# Changes to a nanobody against a rosid peptidase S26 domain

The target was a peptidase S26 domain-containing protein from rosids.

Target sequence: MRAMMFWRNLEQIGLTAIDLRNMAFSLVKFSCCLHVTATYLVDPSVCRGPSMIPTIGPMTSFLLTERISPRFGKVERGDLVIVQSPENPRKFSCKRLLGLEGDSVTFLVDPKNSDKCETVVVPKGHVWVQGDNIYNSRDSRQLGPVPYGLLQAKVFWRLWPPGGFGPLGKI

Starting nanobody, numbered sequentially along the chain: EVKLVESGGGLVQPGGSLRLSCAASGSDSSMSMMGWYRQTPGKQRDLVADINSDGSTYYGDSVKGRFTISRDNTKNTVYLQMNSLKPEDTAVYYCYGINSYYNAYWGQGTQVTVSS

This is the structural model for those sequences.
């Protein structure tokens, strides 16, 4: 520094080295954040079956889900959620959240045979979930309100099929 | 890790009574909700009853008035008092618990058989 009247050359070398270090550090931080996000916060999920027709076709769909919103109680009516099946704790299904605790939810009791509706108030610590296919979904209409802790993830993006690639959630 | 241990299942005659217990143990075993599902042979699981930490309860329509759920928060234990048992109540009863961090845990199930 003091050895050169051309401050600019030595300062420029120092700035270049600092810039390269900062870029490398930024790249490492970005890669770590991406790794953590892809590993722990956002999961790909597979969905198939008739319960979400027409929103999600019956053939295999690959979806992106996040676990943060359910864990912090930030889910809202209309969200697509992944629910752990009480019948088989290793199985998960995609449903639409229609009611939070305290909500009044009106639903068709037997949509194939009747227009009869019922209204329930969602109990404390529970949610009301239904498949978008009202004729072929086993959901809260048969199982009753679902304990909130069985909500595992919120769906926000469709990866596959390619014709439906993009944001997926509230309608 | 949280473990749920069920007890109290068995054989009982119609009109009889049975009391199921489920104790949660391990780290993070403080439960915001505990309850029971049952699986009848050849059918899917149904929600029987559950209870929040504040004592709020829910009962399925088929058991309302006959079953009573209660809990002891100091022991992290839920009890299901089953009265006026019918053959239709024959099932495997599964305890579940949801901790304060919204993680769900399941027991292995206990057989309840109601037969003459």
């Amino acid at each position: 520094m003091r050895a050169m009247m051309f401050w600019r050359n030595l300062e420029q070398i120092g700035l270049t080295a600092i810039d390269l270090r900062n870029m490398a550090f930024s790249l490492v931080k970005f890669s770590c954040c991406l790794h953590v996000t892809a590993t722990y916060l956002v999961d790909p999920s597979v969905c198939r079956g008739p319960s979400m027709i027409p929103t999600i076709g019956p053939m295999t769909s690959f979806l992106l889900t996040e676990r943060i919103s359910p864990r912090f109680g930030k889910v809202e009516r209309g969200d697509l959620v992944i629910v752990q099946s009480p019948e088989n704790p290793r199985k998960f299904s995609c449903k639409r959240l229609l009611g939070l605790e305290g909500d009044s939810v009106t639903f068709l009791v037997d949509p194939k045979n009747s227009d009869k509706c019922e209204t329930v108030v969602v109990p404390k610590g529970h949610v009301w979930v239904q498949g978008d296919n009202i004729y072929n979904s086993r959901d809260s209409r048969q199982l009753g309100p679902v304990p909130y802790g069985l909500l595992q993830a919120k769906v926000f993006w469709r990866l596959w099929p390619p014709g439906g690639f993009g944001p997926l959630g509230k309608i | 890790e949280v473990k749920l241990v069920e007890s109290g299942g068995g054989l009982v005659q119609p009109g009889g009574s049975l009391r199921l217990s489920c104790a949660a143990s391990g780290s993070d075993s403080s439960m915001s909700m505990m309850g029971w599902y049952r699986q009848t042979p050849g059918k899917q699981r149904d929600l029987v009853a559950d209870i929040n930490s504040d004592g709020s309860t829910y009962y399925g329509d088929s058991v309302k008035g006959r079953f009573t759920i209660s809990r002891d928060n100091t022991k992290n234990t839920v009890y299901l008092q089953m009265n006026s048992l019918k053959p239709e109540d024959t099932a495997v009863y599964y305890c579940y618990g949801i901790n304060s961090y919204y993680n769900a845990y399941w027991g292995q199930g206990t057989q309840v058989t109601v037969s003459s």

All structures and effects here were computed, by comparing predicted interfaces, and none was measured.

## A104→Y

We began in the nanobody's CDR3, where A104 only grazed the target's Q84, G149 and L150. With tyrosine there, predicted binding was weaker than for the starting design, which remained our reference. The candidate could not be placed on the target with confidence. The ring may have needed more room than the site offered.

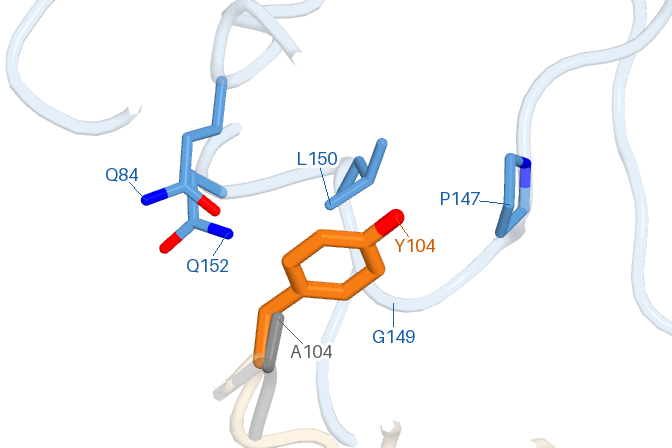
A104→Y, overlaid on the reference pose near target Q84, G149 and L150, with the old side chain gray, the new one orange and target residues blue. Here and below, any dashes link polar atoms that lie close in one sampled model; the text counts only contacts that most of the models share.

## N103→S

Next door, the binder's N103 had no consistent contact with the target. Serine was predicted to be tolerated, with little difference either way. It found no steady partner either, so the swap probably gave up nothing and added nothing. We kept the reference.

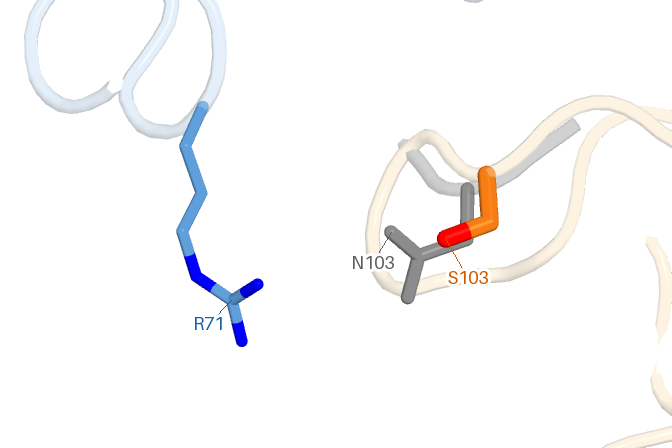
N103→S, shown with target R71.

## M33→R

In CDR1, M33 lay against the target's G125, H126 and P147. Arginine was predicted to destabilize the complex, and was dropped. No reliable pose emerged. Methionine offers a flexible, nonpolar surface, and pressing a charged group into its place was likely costly.

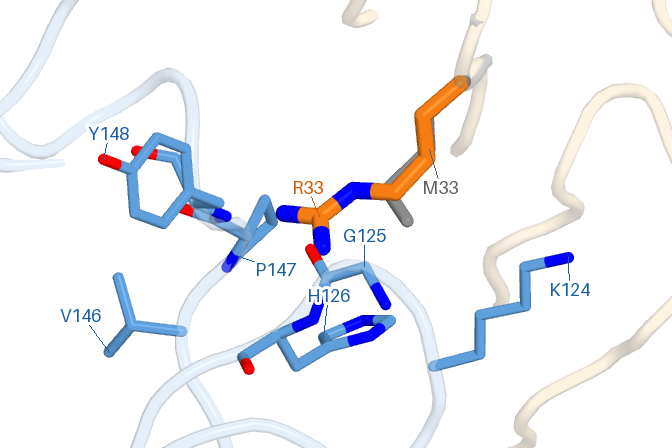
M33→R, overlaid on the reference pose near target G125, H126 and P147.

## Y58→N

Now consider CDR2, where Y58 rested on two target prolines, P123 and P145. The asparagine candidate was predicted to bind worse, so tyrosine stayed. Its placement was uncertain, but a short, polar amide would plausibly cover proline rings poorly.

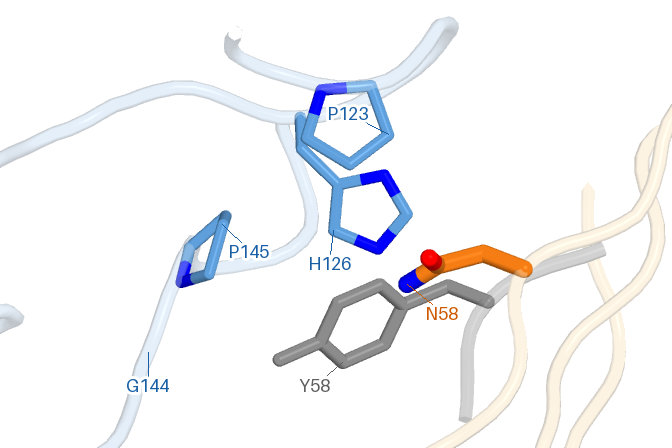
Y58→N, shown with target P123, H126 and P145.

## D54→T

In the same loop, D54 formed a salt bridge with the target's K124. The modelled interaction got weaker with threonine, and we left the reference alone. There was no dependable structure to inspect, though a neutral side chain cannot form that bridge, and this was the likely cost.

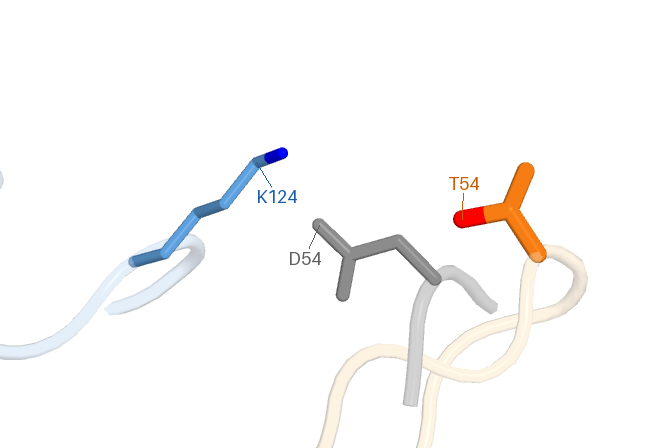
D54→T, shown with target K124.

## N103→R

We returned to N103 in CDR3, which had no regular partner on the target. Arginine was predicted to be advantageous, and this candidate became the reference. Yet R103 made no steady contact either, so the contacts did not explain the gain.

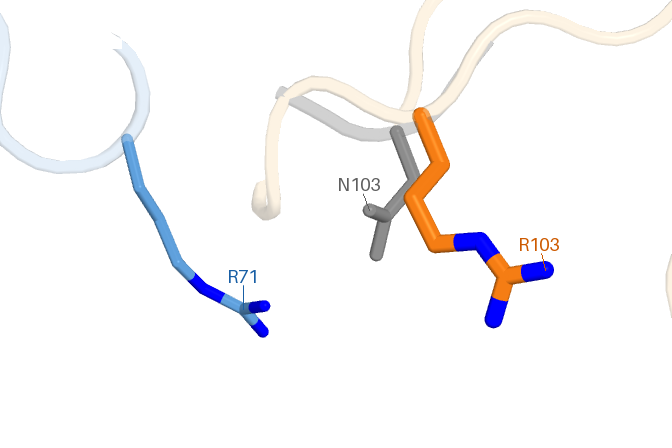
N103→R, shown with target R71.

## I98→Y

Also in CDR3, I98 touched the target's G149. Predicted binding was stronger with tyrosine, which was carried forward alongside R103.

Y98 hydrogen-bonded to the backbone of target G125 and lay across P147, Y148 and G149. Tyrosine pairs a broad ring with a hydroxyl, so it probably suited a site offering both nonpolar surface and exposed backbone. Elsewhere, the binder's Y58 reached H126, Y102 reached G73, and R103 came close to the like-charged R71, while Q44 lost its packing against target R138.

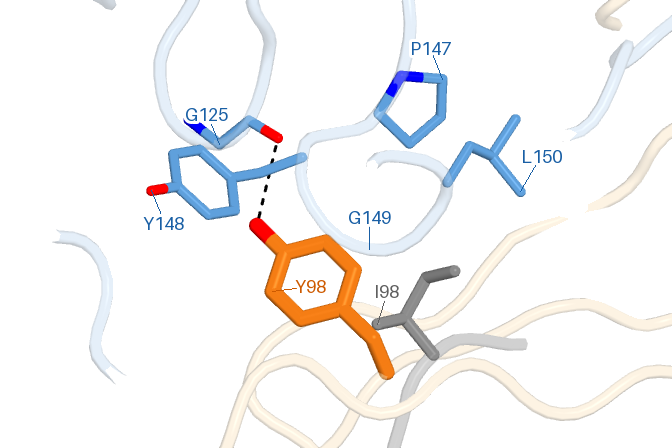
I98→Y, shown with target G125, P147, Y148 and G149.

## D50→Y

Back in CDR2, D50 was hydrogen-bonded to the target's H126. Tyrosine here was predicted to be severely damaging and was discarded. The nanobody no longer had a well-defined position. Presumably a bulky ring could not reproduce the bond that the short carboxylate made with the histidine.

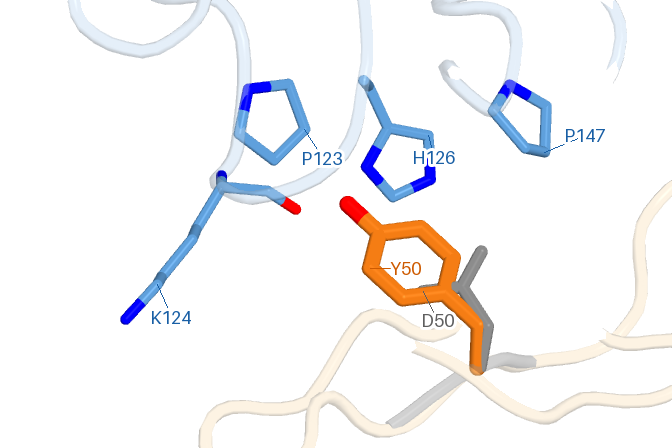
D50→Y, overlaid on the reference pose near target H126 and P147.

## Y58→D

By this point, the binder's Y58 touched target P123, H126 and P145. With aspartate, the modelled interaction got much weaker, and the reference stood. As with asparagine, the pose was unreliable. Both results suggested that small, polar side chains were a poor match for this proline-lined surface.

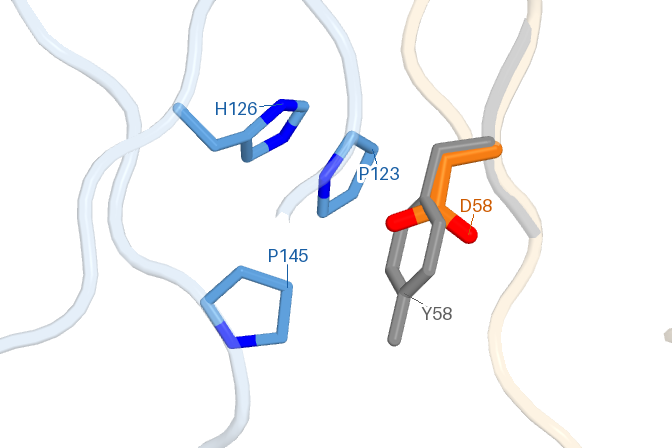
Y58→D, overlaid on the reference pose near target P123, H126 and P145.

## N52→D

N52, in CDR2, leaned against the target's K124 and hydrogen-bonded to its backbone. Would an acid suit that position? The candidate was predicted to bind far worse, so we retained asparagine.

D52 did form a salt bridge with K124, but the backbone hydrogen bond was gone. The binder's D54 lost its packing against that lysine, and M33 lost P147. In the framework, R45 shifted off target P89 onto P86, hydrogen-bonding to the backbone of P86 and E87. Asparagine can donate a hydrogen bond where aspartate normally cannot, and that may have mattered more than another charge beside D54.

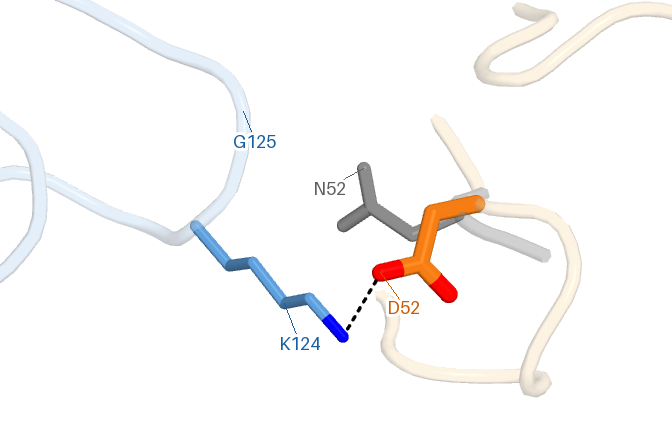
N52→D, shown with target K124 and G125.

## D54→V

In the reference, the binder's D54 both nestled against target K124 and paired with its charge. Valine was predicted to destabilize the complex greatly, and was not kept. No trustworthy pose was found. Threonine and valine both lack the negative charge, which pointed to the salt bridge, although their branched shape might also have strained the loop.

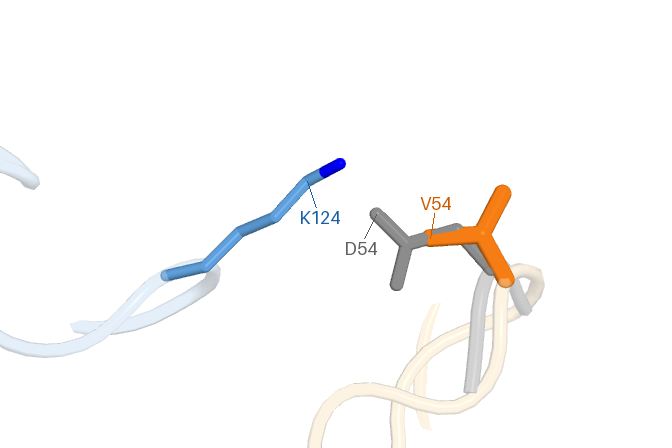
D54→V, overlaid on the reference pose near target K124.

## Y58→L

We came back to the binder's Y58, still resting on target P123, H126 and P145. Leucine made the modelled interaction stronger, and joined Y98 and R103 in a new reference.

L58 held on to P123 and H126 but gave up P145. Taken with asparagine and aspartate, this suggested that the site wanted nonpolar bulk, with no need for an aromatic ring. The contacts alone did not show why leucine surpassed tyrosine.

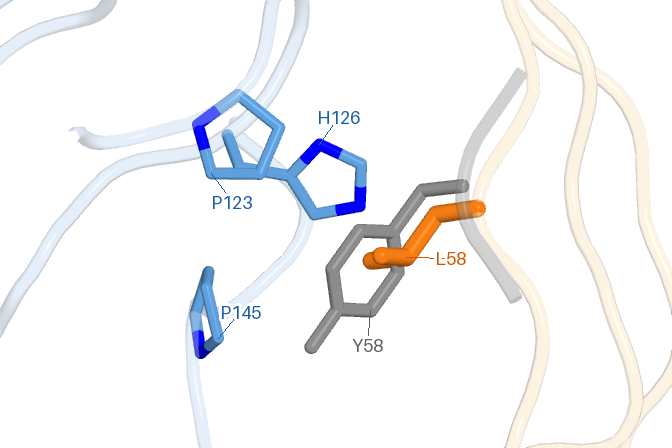
Y58→L, shown with target P123, H126 and P145.

## D50→L

This change again concerned D50, the binder's hydrogen-bond partner for target H126. Predicted binding was far weaker with leucine, so aspartate stayed. The complex could not be modelled confidently. Leucine is much closer to aspartate in size than tyrosine is, so the two results together implicated the missing polar interaction more than bulk alone.

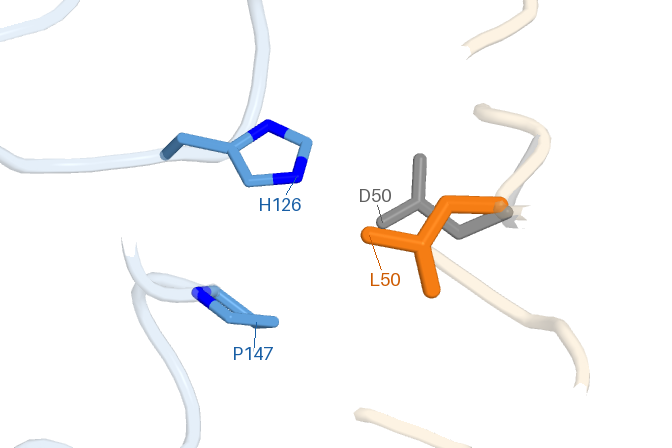
D50→L, overlaid on the reference pose near target H126 and P147.

## Y96→M

At the base of CDR3, Y96 contacted the target's P147 and L150. The methionine candidate was predicted to bind about as well as the reference, which we kept. M96 preserved the P147 contact and lost L150, while the binder's D46 moved near the like-charged target E87. Apparently either side chain supplied enough nonpolar cover for the proline.

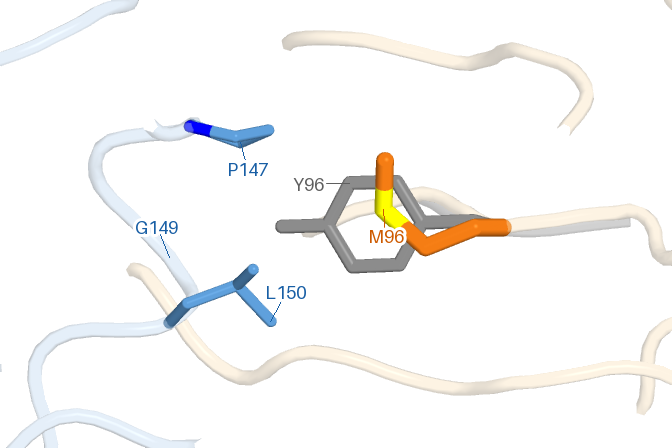
Y96→M, shown with target P147 and L150.

## R103→E

The binder's R103 now lay against target R71, placing positive charge beside positive charge. Reversing its charge with glutamate was predicted to be highly damaging, and arginine remained.

The candidate had no credible pose, so we could not tell whether glutamate would pair with R71. Simple attraction between these two positions did not account for the result. Arginine might have helped through stacking or through the shape of the loop, but that was conjecture.

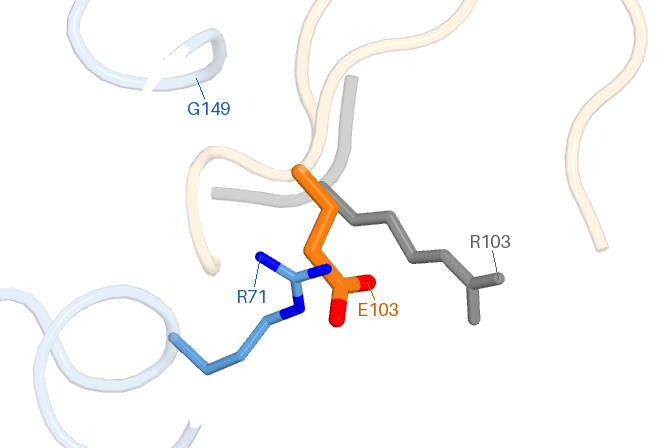
R103→E, overlaid on the reference pose near target R71.

## Y98→I

The binder's Y98 spanned target P147, Y148 and G149 and hydrogen-bonded to the backbone of G125. When the original isoleucine was restored, the modelled interaction got far weaker, so we kept tyrosine.

I98 touched P147 and G149 but lacked the hydrogen bond and the Y148 contact. The losses spread: the binder's Y96 left L150, Y102 left F72, and R45 lost its backbone-to-backbone bond with E87. This suggested that Y98 helped seat the whole nanobody.

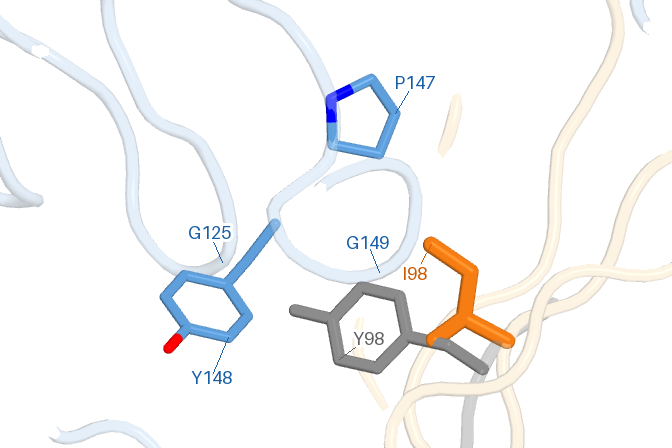
Y98→I, shown with target G125, P147, Y148 and G149.

## Y58→L + I98→Y + N103→R

The best design overall combined these changes. It was predicted to bind far better than the starting nanobody, with a confidently modelled interface.

Final sequence: EVKLVESGGGLVQPGGSLRLSCAASGSDSSMSMMGWYRQTPGKQRDLVADINSDGSTLYGDSVKGRFTISRDNTKNTVYLQMNSLKPEDTAVYYCYGYNSYYRAYWGQGTQVTVSS

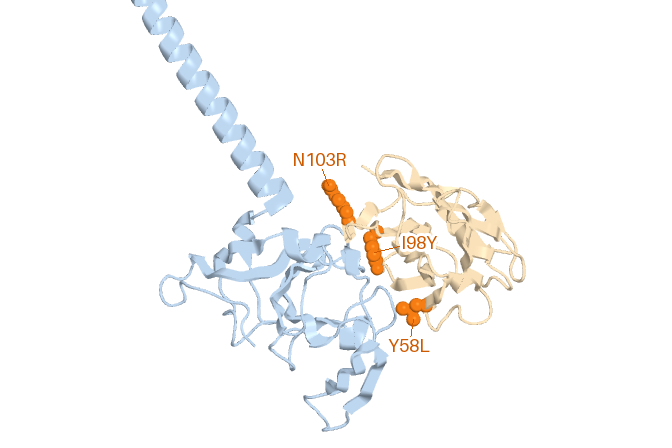
The whole final complex, with the target pale blue, the binder pale orange and the side chains changed by Y58→L + I98→Y + N103→R as orange spheres.

So what did this target want from a binder? Along its loop from P123 to H126, the predictions favored precise polar partners in CDR2: D50 for H126, the neutral amide of N52 for the K124 backbone, and D54 for the K124 charge. Beside them, they favored nonpolar side chains, with M33 against G125, H126 and P147, and L58 against P123 and H126.

Around target P147 to L150, they favored tyrosine at binder position 98, which also reached the G125 backbone, and accepted tyrosine or methionine at 96. Alanine was preferred to tyrosine at 104, and arginine did best at 103, for unclear reasons. Other contacts were never tested by a change: Y102 met the target's R71 to G73 and Y148, while framework residues Y37, Q44, R45 and W106 met Q84, P86, E87 and P89.

The predictions argued against removing the acids at binder positions 50 and 54, putting arginine at 33, placing small polar residues at 58, or returning to isoleucine at 98. They also disfavored acids at 52 and 103, even though each had a positive target residue nearby.